Biochemist: The target is the cellobiose-specific IIA component of the phosphotransferase system, a bacterial sugar-uptake machinery. The binder is a minibinder of 87 residues. Here are the two starting sequences.

Target: MKLEEKVFGIIAEAGDAKSDIMYSLKKIKEGNYNEARTLISQSSKKLESASKIHIELLSEAMNSKDENTNFLVVHSEDHYSNAVFAQSLVSELIDIFEIIDPRNK

Starting binder: NDVFEEVKEIASKIFSKVKEPILNNPGASEGTLELGLELVEVIIEIAYEMKLDDGEVDEEIKEEIDEAYDEIIEEAEEFVKEVEEAQ

Computed backbone of the complex, before any changes:
């Protein structure tokens, strides 16, 4: 797999994961906590896939002196890190909302 | 106590978690700030749905929700200006 394909693969997988994460909040809005947690679980699988590509990309970057290669690696890391951060925040929100939600009482 | 007050505290805590990485690294991702604003907005919408479904929403409660939303948005806009001026 070419370097550029790996970069786009990370961005695509991280983007798909973030979409699942943000969509889980729509399920909370509807009161469907099980569906929200299923979406978080799905996002974890996508982030795991992105992480595997990221490890390969770091190995290639260590062997490269090309400035464009290093920039592409950093850019892909920004997308991955944003999705991981979103998952962390939303996962915490889901737990808190379930506790305080009066709709199930 | 009041579910709405708890939700306002959650929204404030989430935005604080977003502000910290940006303040520590002012060149921080525009995506991080955008995420924080989206989460705050959704949190307030969820709070509104919880009160609506519970059947406790009247004009006074709706006005409180609108005021809380406006305060959070105004605070977020001020934070964006501070970040832009620091750069």
């Amino acid at each position: 797999m070419k370097l550029e394909e790996k970069v786009f693969g990370i961005i695509a997988e991280a983007g798909d994961a973030k979409s699942d994460i943000m969509y889980s909040l729509k399920k909370i809005k509807e009161g469907n906590y099980n569906e929200a947690r299923t979406l978080i679980s799905q996002s974890s699988k996508k982030l795991e896939s992105a992480s595997k590509i990221h490890i390969e990309l770091l190995s290639e970057a260590m062997n490269s002196k090309d400035e464009n290669t290093n920039f592409l690696v950093v850019h892909s890391e920004d997308h991955y890190s944003n999705a991981v951060f979103a998952q962390s925040l939303v996962s915490e929100l889901i737990d808190i909302f379930e506790i305080i939600d009066p709709r199930n009482k | 106590n009041d579910v709405f007050e708890e939700v306002k505290e959650i929204a404030s805590k989430i935005f604080s978690k977003v502000k910290e990485p940006i303040l520590n690294n002012p060149g921080a991702s525009e995506g991080t700030l955008e995420l924080g604003l989206e989460l705050v907005e959704v949190i307030i919408e969820i709070a509104y749905e919880m009160k609506l479904d519970d059947g406790e929403v009247d004009e006074e409660i709706k006005e409180e929700i609108d005021e809380a939303y406006d305060e959070i948005i105004e605070e977020a806009e001020e934070f964006v200006k501070e970040v832009e001026e620091a750069q």

How does the starting design sit?

Structural biologist: Two binder helices lie against helices of the target. On helix 1, V3, E6, I10 and I14 run along target P102, I100, I96 and L93, while K17 touches L89 and forms a salt bridge with E92. On helix 2, L35 meets F85 and A86, L39 meets M22 and L89, and I46 rests on I28, K29 and F97. E45 pairs with K29, and M50 and D53 reach R103. Every effect we discuss is read from how a structure prediction model scores the interface, so both structures and outcomes are computed, not measured.

Biochemist: Trial 1 combines G27T, in the loop between the helices, with G31M, near the start of helix 2. G27 has no steady target contact, and G31 offers only a backbone hydrogen bond to target N82. What happens?

Structural biologist: The calculation favors the pair, so T27 and M31 are carried forward in a new incumbent. T27 hydrogen-bonds to target D78, and M31 lies against D78, H79 and N82. A28 also gains contact with D78, although T32 loses F85. A likely reason is that two glycines without side chains give way to residues that can reach the target, but the trial doesn't separate them.

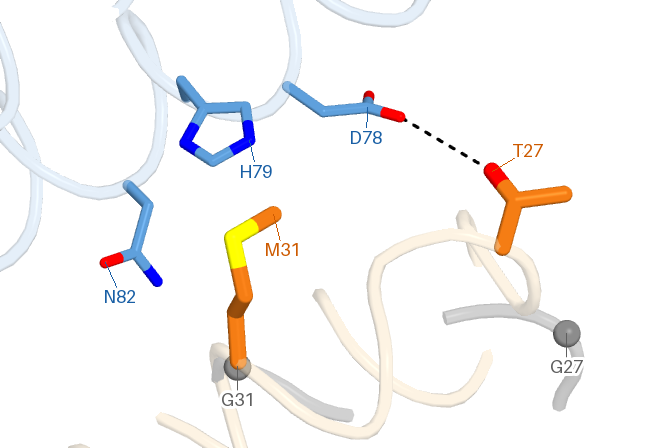
Close-up of G27T and G31M near target D78, H79 and N82, with the old side chains in gray, the new ones in orange and the target's residues in blue. Dashes in these pictures mark polar contacts in a single prediction; the text goes by what most predictions agree on, which may be fewer bonds.

Biochemist: Trial 2 joins K17I on helix 1, A28K in the loop and L39F on helix 2. K17 pairs with target E92, A28 touches D78, and L39 sits on M22 and L89. How does the triple mutant fare?

Structural biologist: The modelled interface deteriorates badly, and the incumbent stays. I17 gives up the salt bridge with E92 and touches F85 instead, while K28 gains a salt bridge with D78. F39 spreads over M22, L25, A86, L89 and V90, yet I14 loses L93 and P21 loses F85. Perhaps the bulkier ring at 39 crowds its surroundings, but three mutations arrive together and none can be singled out.

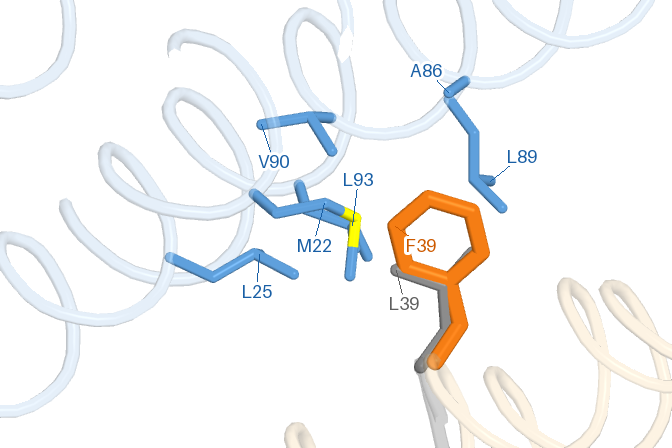
Close-up of L39F with target M22, L25, A86, L89, V90 and L93.

Biochemist: Trial 3 pairs I14Y, in the middle of helix 1, with D54W, near the end of helix 2. I14 rests on target L93, and D54 has no steady contact. What does the model say?

Structural biologist: The predicted effect is strongly negative, so neither mutation is kept. Y14 contacts L89 rather than L93, and W54 finds P102. Elsewhere K17 loses L89 and E38 loses M22. One possible reason is size: two large aromatic side chains may not fit without disturbing their neighbors. Which of them costs more is unknown.

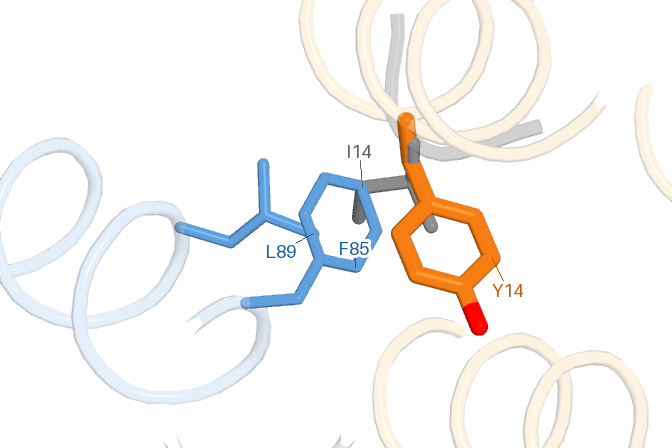
Close-up of I14Y near target F85 and L89, with the old binder laid onto the new pose.

Biochemist: Trial 4 tests E6L on helix 1 with I46L on helix 2. E6 touches target I100, while I46 in the incumbent covers L25, I28, K29 and F97. What is the result?

Structural biologist: This pair is disfavored by the calculation, and the incumbent is unchanged. L6 still meets I100, so nothing visible is gained there. L46 keeps I28, K29 and F97 but loses L25, and neighboring E45 no longer touches K29. The differently shaped leucine may fill the space at 46 less well, though E6L could share the blame.

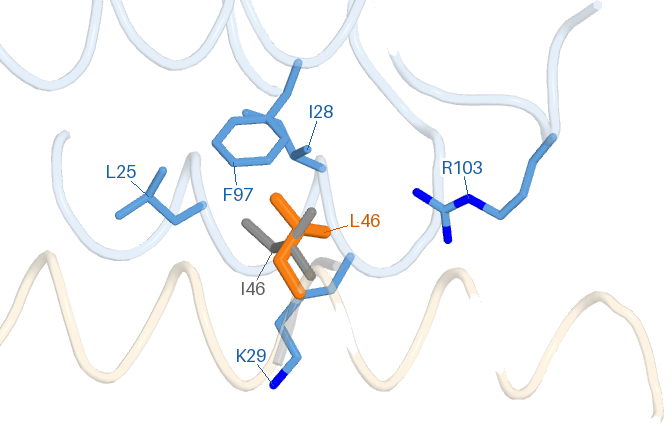
Close-up of I46L with target L25, I28, K29, F97 and R103.

Biochemist: Trial 5 takes E45D and D54E, both on helix 2. One shortens the acid that pairs with target K29; the other lengthens an acid that has no steady contact. Does the balance shift?

Structural biologist: Hardly at all: the predicted effect is neutral, and the incumbent remains. D45 has only a marginal contact with K29 and no salt bridge, which fits its shorter side chain. E54 reaches P102, and the backbone of M31 hydrogen-bonds to N82. These gains may offset the loss, but the pair can't show that.

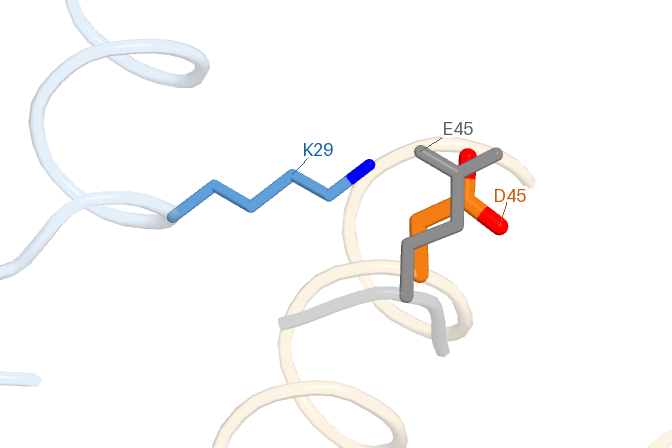
Close-up of E45D beside target K29.

Biochemist: Trial 6 is a single mutation, L35I, on helix 2. L35 sits against target F85 and A86. How does isoleucine do there?

Structural biologist: The modelled interface deteriorates, and L35 stays. I35 keeps A86 and touches K18, but it loses F85. L39 picks up L93, which evidently doesn't compensate. Since nothing else changes, the drop belongs to this mutation, and the lost greasy contact with F85 is a reasonable explanation.

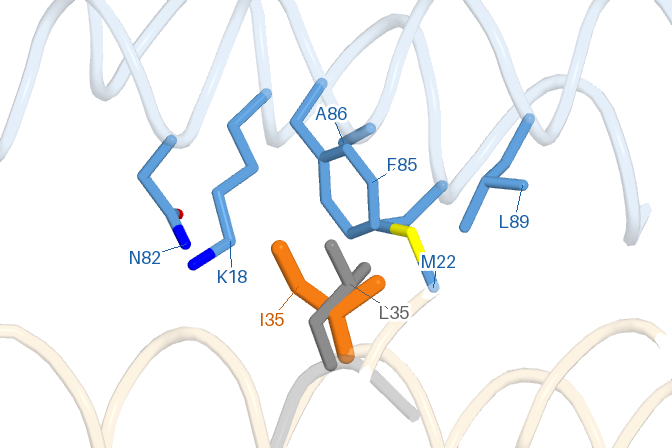
Close-up of L35I with target K18, M22, N82, F85, A86 and L89.

Biochemist: Trial 7 cuts two side chains back: K17A on helix 1 and M31G on helix 2. K17 holds target E92 and L89, and M31 covers D78, H79 and N82. What does the trimming do?

Structural biologist: The calculation finds no real difference, so the incumbent is retained. A17 has only slight contact with F85 and L89 and cannot pair with E92, while G31 is left with a faint touch on N82. The visible losses are larger than the predicted effect, and the contacts don't explain why. It also leaves open how much M31 contributed to the gain in trial 1.

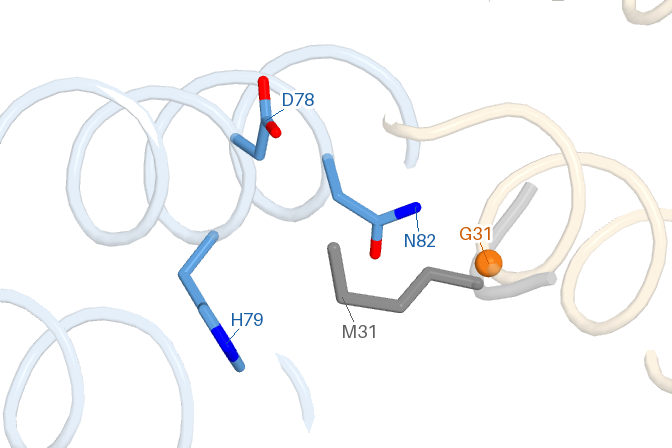
Close-up of M31G with target D78, H79 and N82.

Biochemist: Trial 8 combines L39R and I46V on helix 2. L39 faces target M22 and L89; I46 faces L25, I28, K29 and F97. What is predicted?

Structural biologist: A large negative effect, and both original residues stay. The model doesn't settle on a trustworthy placement for this variant, so its new contacts can't be read. Placing a charged arginine among greasy residues such as M22 and L89 is the likely problem, but I46V comes along and may add to it.

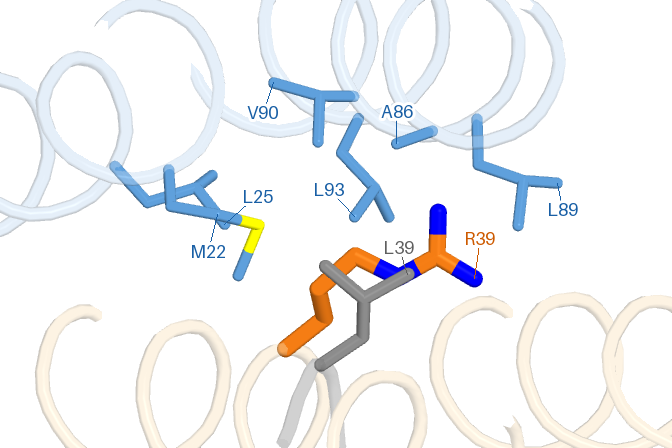
Close-up of L39R with target M22, L25, A86, L89, V90 and L93, with the variant laid onto the earlier design's pose.

Biochemist: Trial 9 joins I14L on helix 1 with N25V in the loop. I14 rests on target L93, and N25 hydrogen-bonds to D78. How does it come out?

Structural biologist: It is disfavored by the calculation, and the incumbent holds. L14 shifts from L93 to L89. V25 has no steady contact, and A28 lets go of D78 as well. Valine's side chain cannot hydrogen-bond, so weaker contact around D78 is a plausible cause, but the change at 14 is not ruled out.

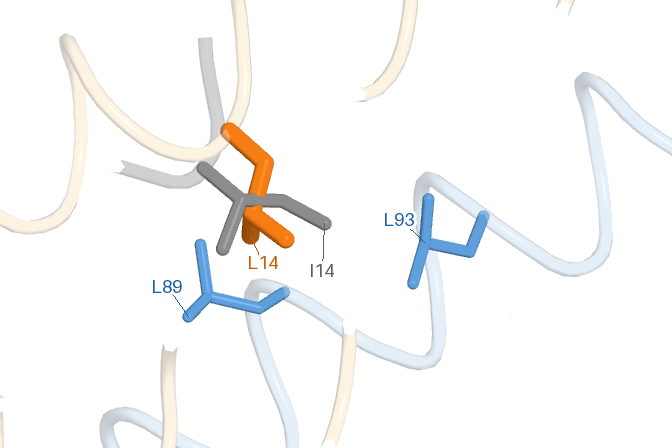
Close-up of I14L beside target L89 and L93.

Biochemist: Trial 10 has three mutations: E6Q on helix 1, with L35N and L39F on helix 2. The originals touch target I100, then F85 and A86, then M22 and L89. What does the model make of them?

Structural biologist: The modelled interface becomes much worse, so none is carried forward. Again there is no dependable placement, which leaves the new contacts unreadable. Polar asparagine in place of L35, beside F85 and A86, is one suspect, and the bulk of F39 is another. The trial cannot choose between them or clear E6Q.

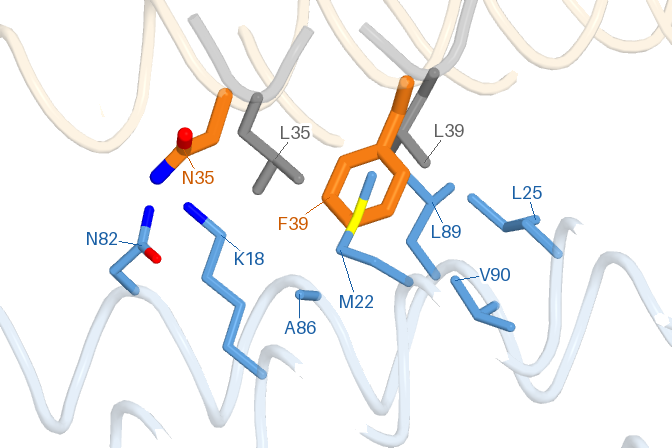
Close-up of L35N and L39F with target K18, M22, L25, N82, A86, L89 and V90.

Biochemist: Trial 11 returns to position 35 alone, with L35T. The leucine still meets target F85 and A86. What does threonine do?

Structural biologist: The predicted effect is close to nil, and the incumbent keeps its leucine. T35 gives up F85 and A86 but hydrogen-bonds to K18 and N82 and also lies against K18. I14 loses L93. The new hydrogen bonds probably make up for the lost greasy contact, something I35 had no means of doing.

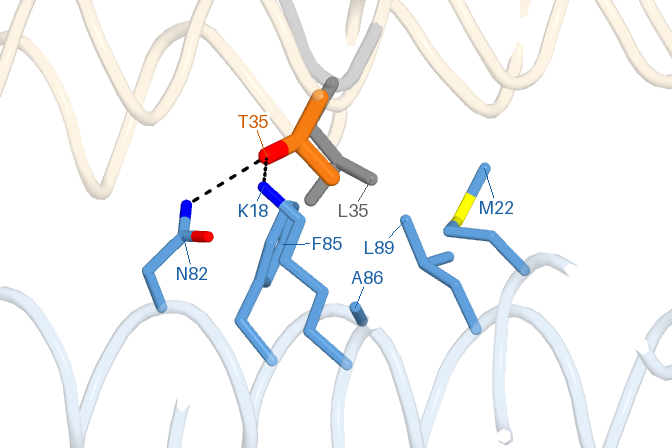
Close-up of L35T with target K18, M22, N82, F85, A86 and L89.

Biochemist: Trial 12 pairs E45G with I46V, neighbors on helix 2. E45 has its salt bridge with target K29, and I46 its contacts with L25, I28, K29 and F97. What follows?

Structural biologist: The predicted effect is negative, so E45 and I46 remain. G45 barely meets K29, having no side chain to offer. V46 keeps I28, K29 and F97 but loses L25, as L46 did. Valine's smaller size may leave that spot underfilled, though the pair doesn't divide the cost.

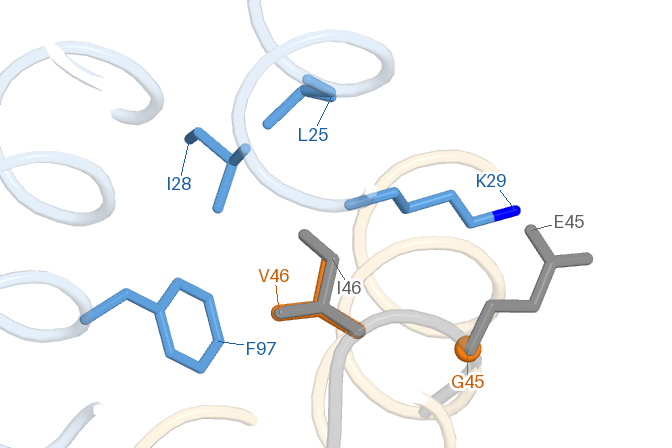
Close-up of E45G and I46V with target L25, I28, K29 and F97.

Biochemist: Trial 13 is L39I alone, on helix 2. The leucine touches target M22 and L89. What does isoleucine change?

Structural biologist: The modelled interface improves, and I39 joins the incumbent. I39 keeps M22 and L89 and adds L25, while V7 on helix 1 gains F97. The side chain remains greasy and equal in size, so its different shape probably suits this patch better. As a single mutation, it earns the credit.

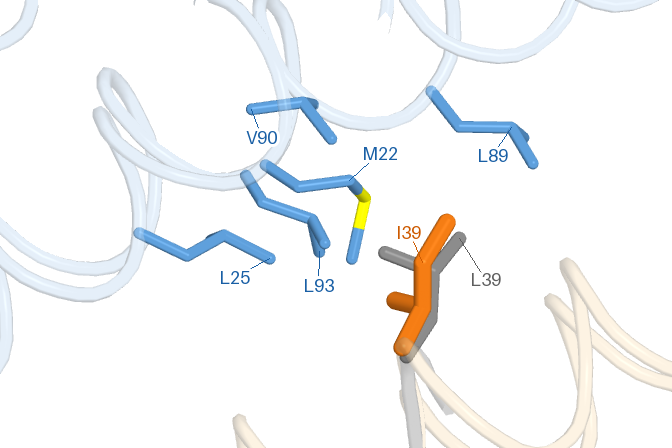
Close-up of L39I with target M22, L25, L89, V90 and L93.

Biochemist: Trial 14 is M50I, toward the end of helix 2. M50 reaches target F97, D101, P102 and R103. Does the branched residue matter?

Structural biologist: Not noticeably; the calculation rates it level with the incumbent, which keeps M50. I50 holds D101, P102 and R103 but loses F97. The shorter side chain may simply reach less far, at little predicted cost.

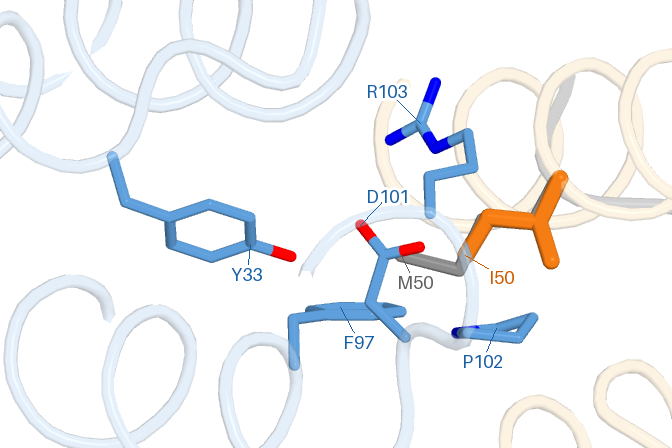
Close-up of M50I with target Y33, F97, D101, P102 and R103.

Biochemist: Trial 15 brings M50I back with V18T on helix 1 and E49Q on helix 2. V18 touches target F85, and E49 touches K29. How does the combination do?

Structural biologist: It is favored by the calculation, so T18, Q49 and I50 all enter the incumbent. T18 still meets F85, Q49 still meets K29, and I50 here covers F97 as well as D101, P102 and R103. Around them I10 gains I96, I14 gains L89, and D53 forms a salt bridge with R103, while K17 loses L89. M50I alone was neutral, so the gain probably needs V18T, E49Q or the combination. The contacts don't say which.

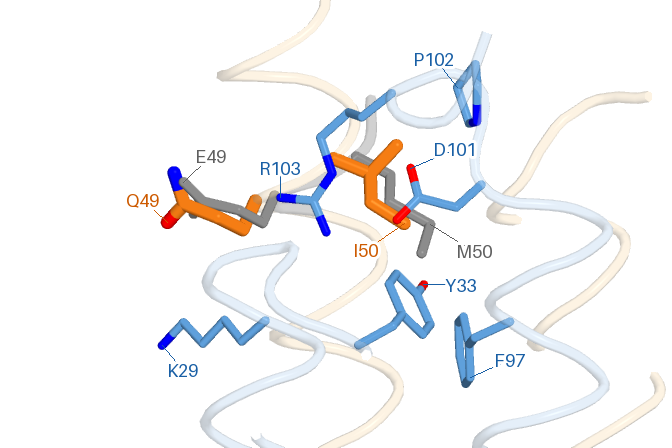
Close-up of E49Q and M50I with target K29, Y33, F97, D101, P102 and R103.

Biochemist: Trial 16 changes two residues with no steady target contact: S29A, near the start of helix 2, and V57S, in a loop. Does the model respond?

Structural biologist: Yes, the predicted effect is positive, and A29 and S57 are carried forward. Neither touches the target after the change. K13 on helix 1 gains a salt bridge with E92, but nothing in the contacts links that to either mutation, so the cause stays open.

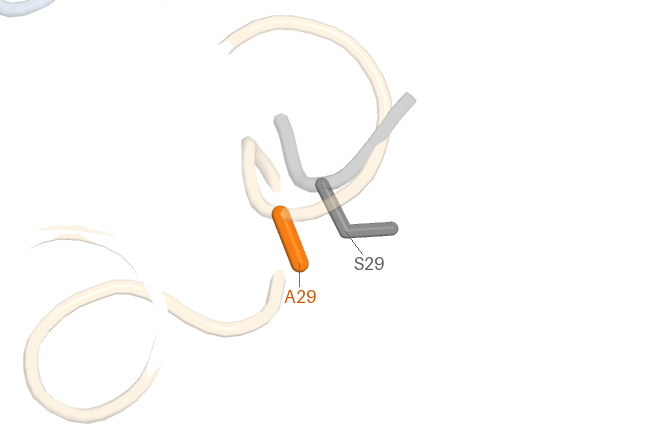
Close-up of S29A, with no target residue close enough to be drawn.

Biochemist: So that variant is the overall best. Its sequence reads as follows.

Final binder: NDVFEEVKEIASKIFSKTKEPILNNPTAAEMTLELGLEIVEVIIEIAYQIKLDDGESDEEIKEEIDEAYDEIIEEAEEFVKEVEEAQ

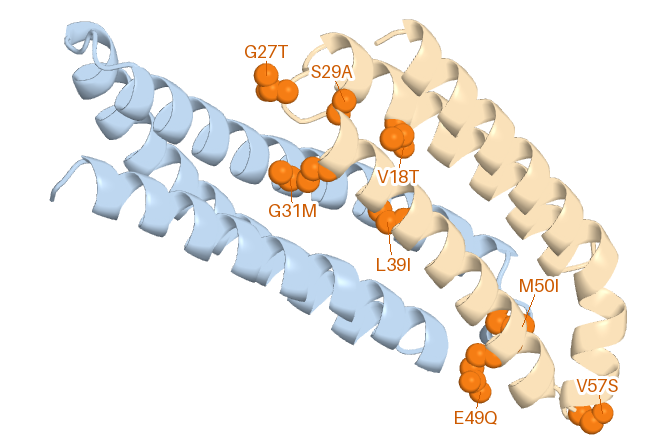
The whole final complex, with the target in pale blue, the binder in pale orange and the side chains that differ from the start as orange spheres.

Biochemist: What does this target want from a binder?

Structural biologist: The final design is predicted to be far better than the start, though whether it binds is unknown. The predictions favor a greasy core on two helices. On helix 1, V7, I10 and I14 face target F97, I96, L89 and L93; both sets with a replacement at 14 lose ground. On helix 2, position 39 carries the clearest lesson: isoleucine beats leucine beside M22 and L89, while the sets containing phenylalanine or arginine there do far worse. I46 is best left alone, since leucine and valine appear only in losing sets.

Biochemist: And the positions that tolerate polarity?

Structural biologist: Position 35 wants leucine against F85, or threonine, which can hydrogen-bond to K18 and N82; isoleucine costs. At the loop end, N25 and T27 offer hydrogen bonds to D78, and keeping them looks sensible, though neither is tested alone. Acids at 45 and 53 suit K29 and R103, and lysines at 13 and 17 suit E92. Still, E45D and K17A each sit in a neutral pair, so no single salt bridge looks decisive. I50 serves as well as methionine. What to avoid, as far as the predictions go, is charge or extra bulk in the greasy center, and reading every added contact as a gain.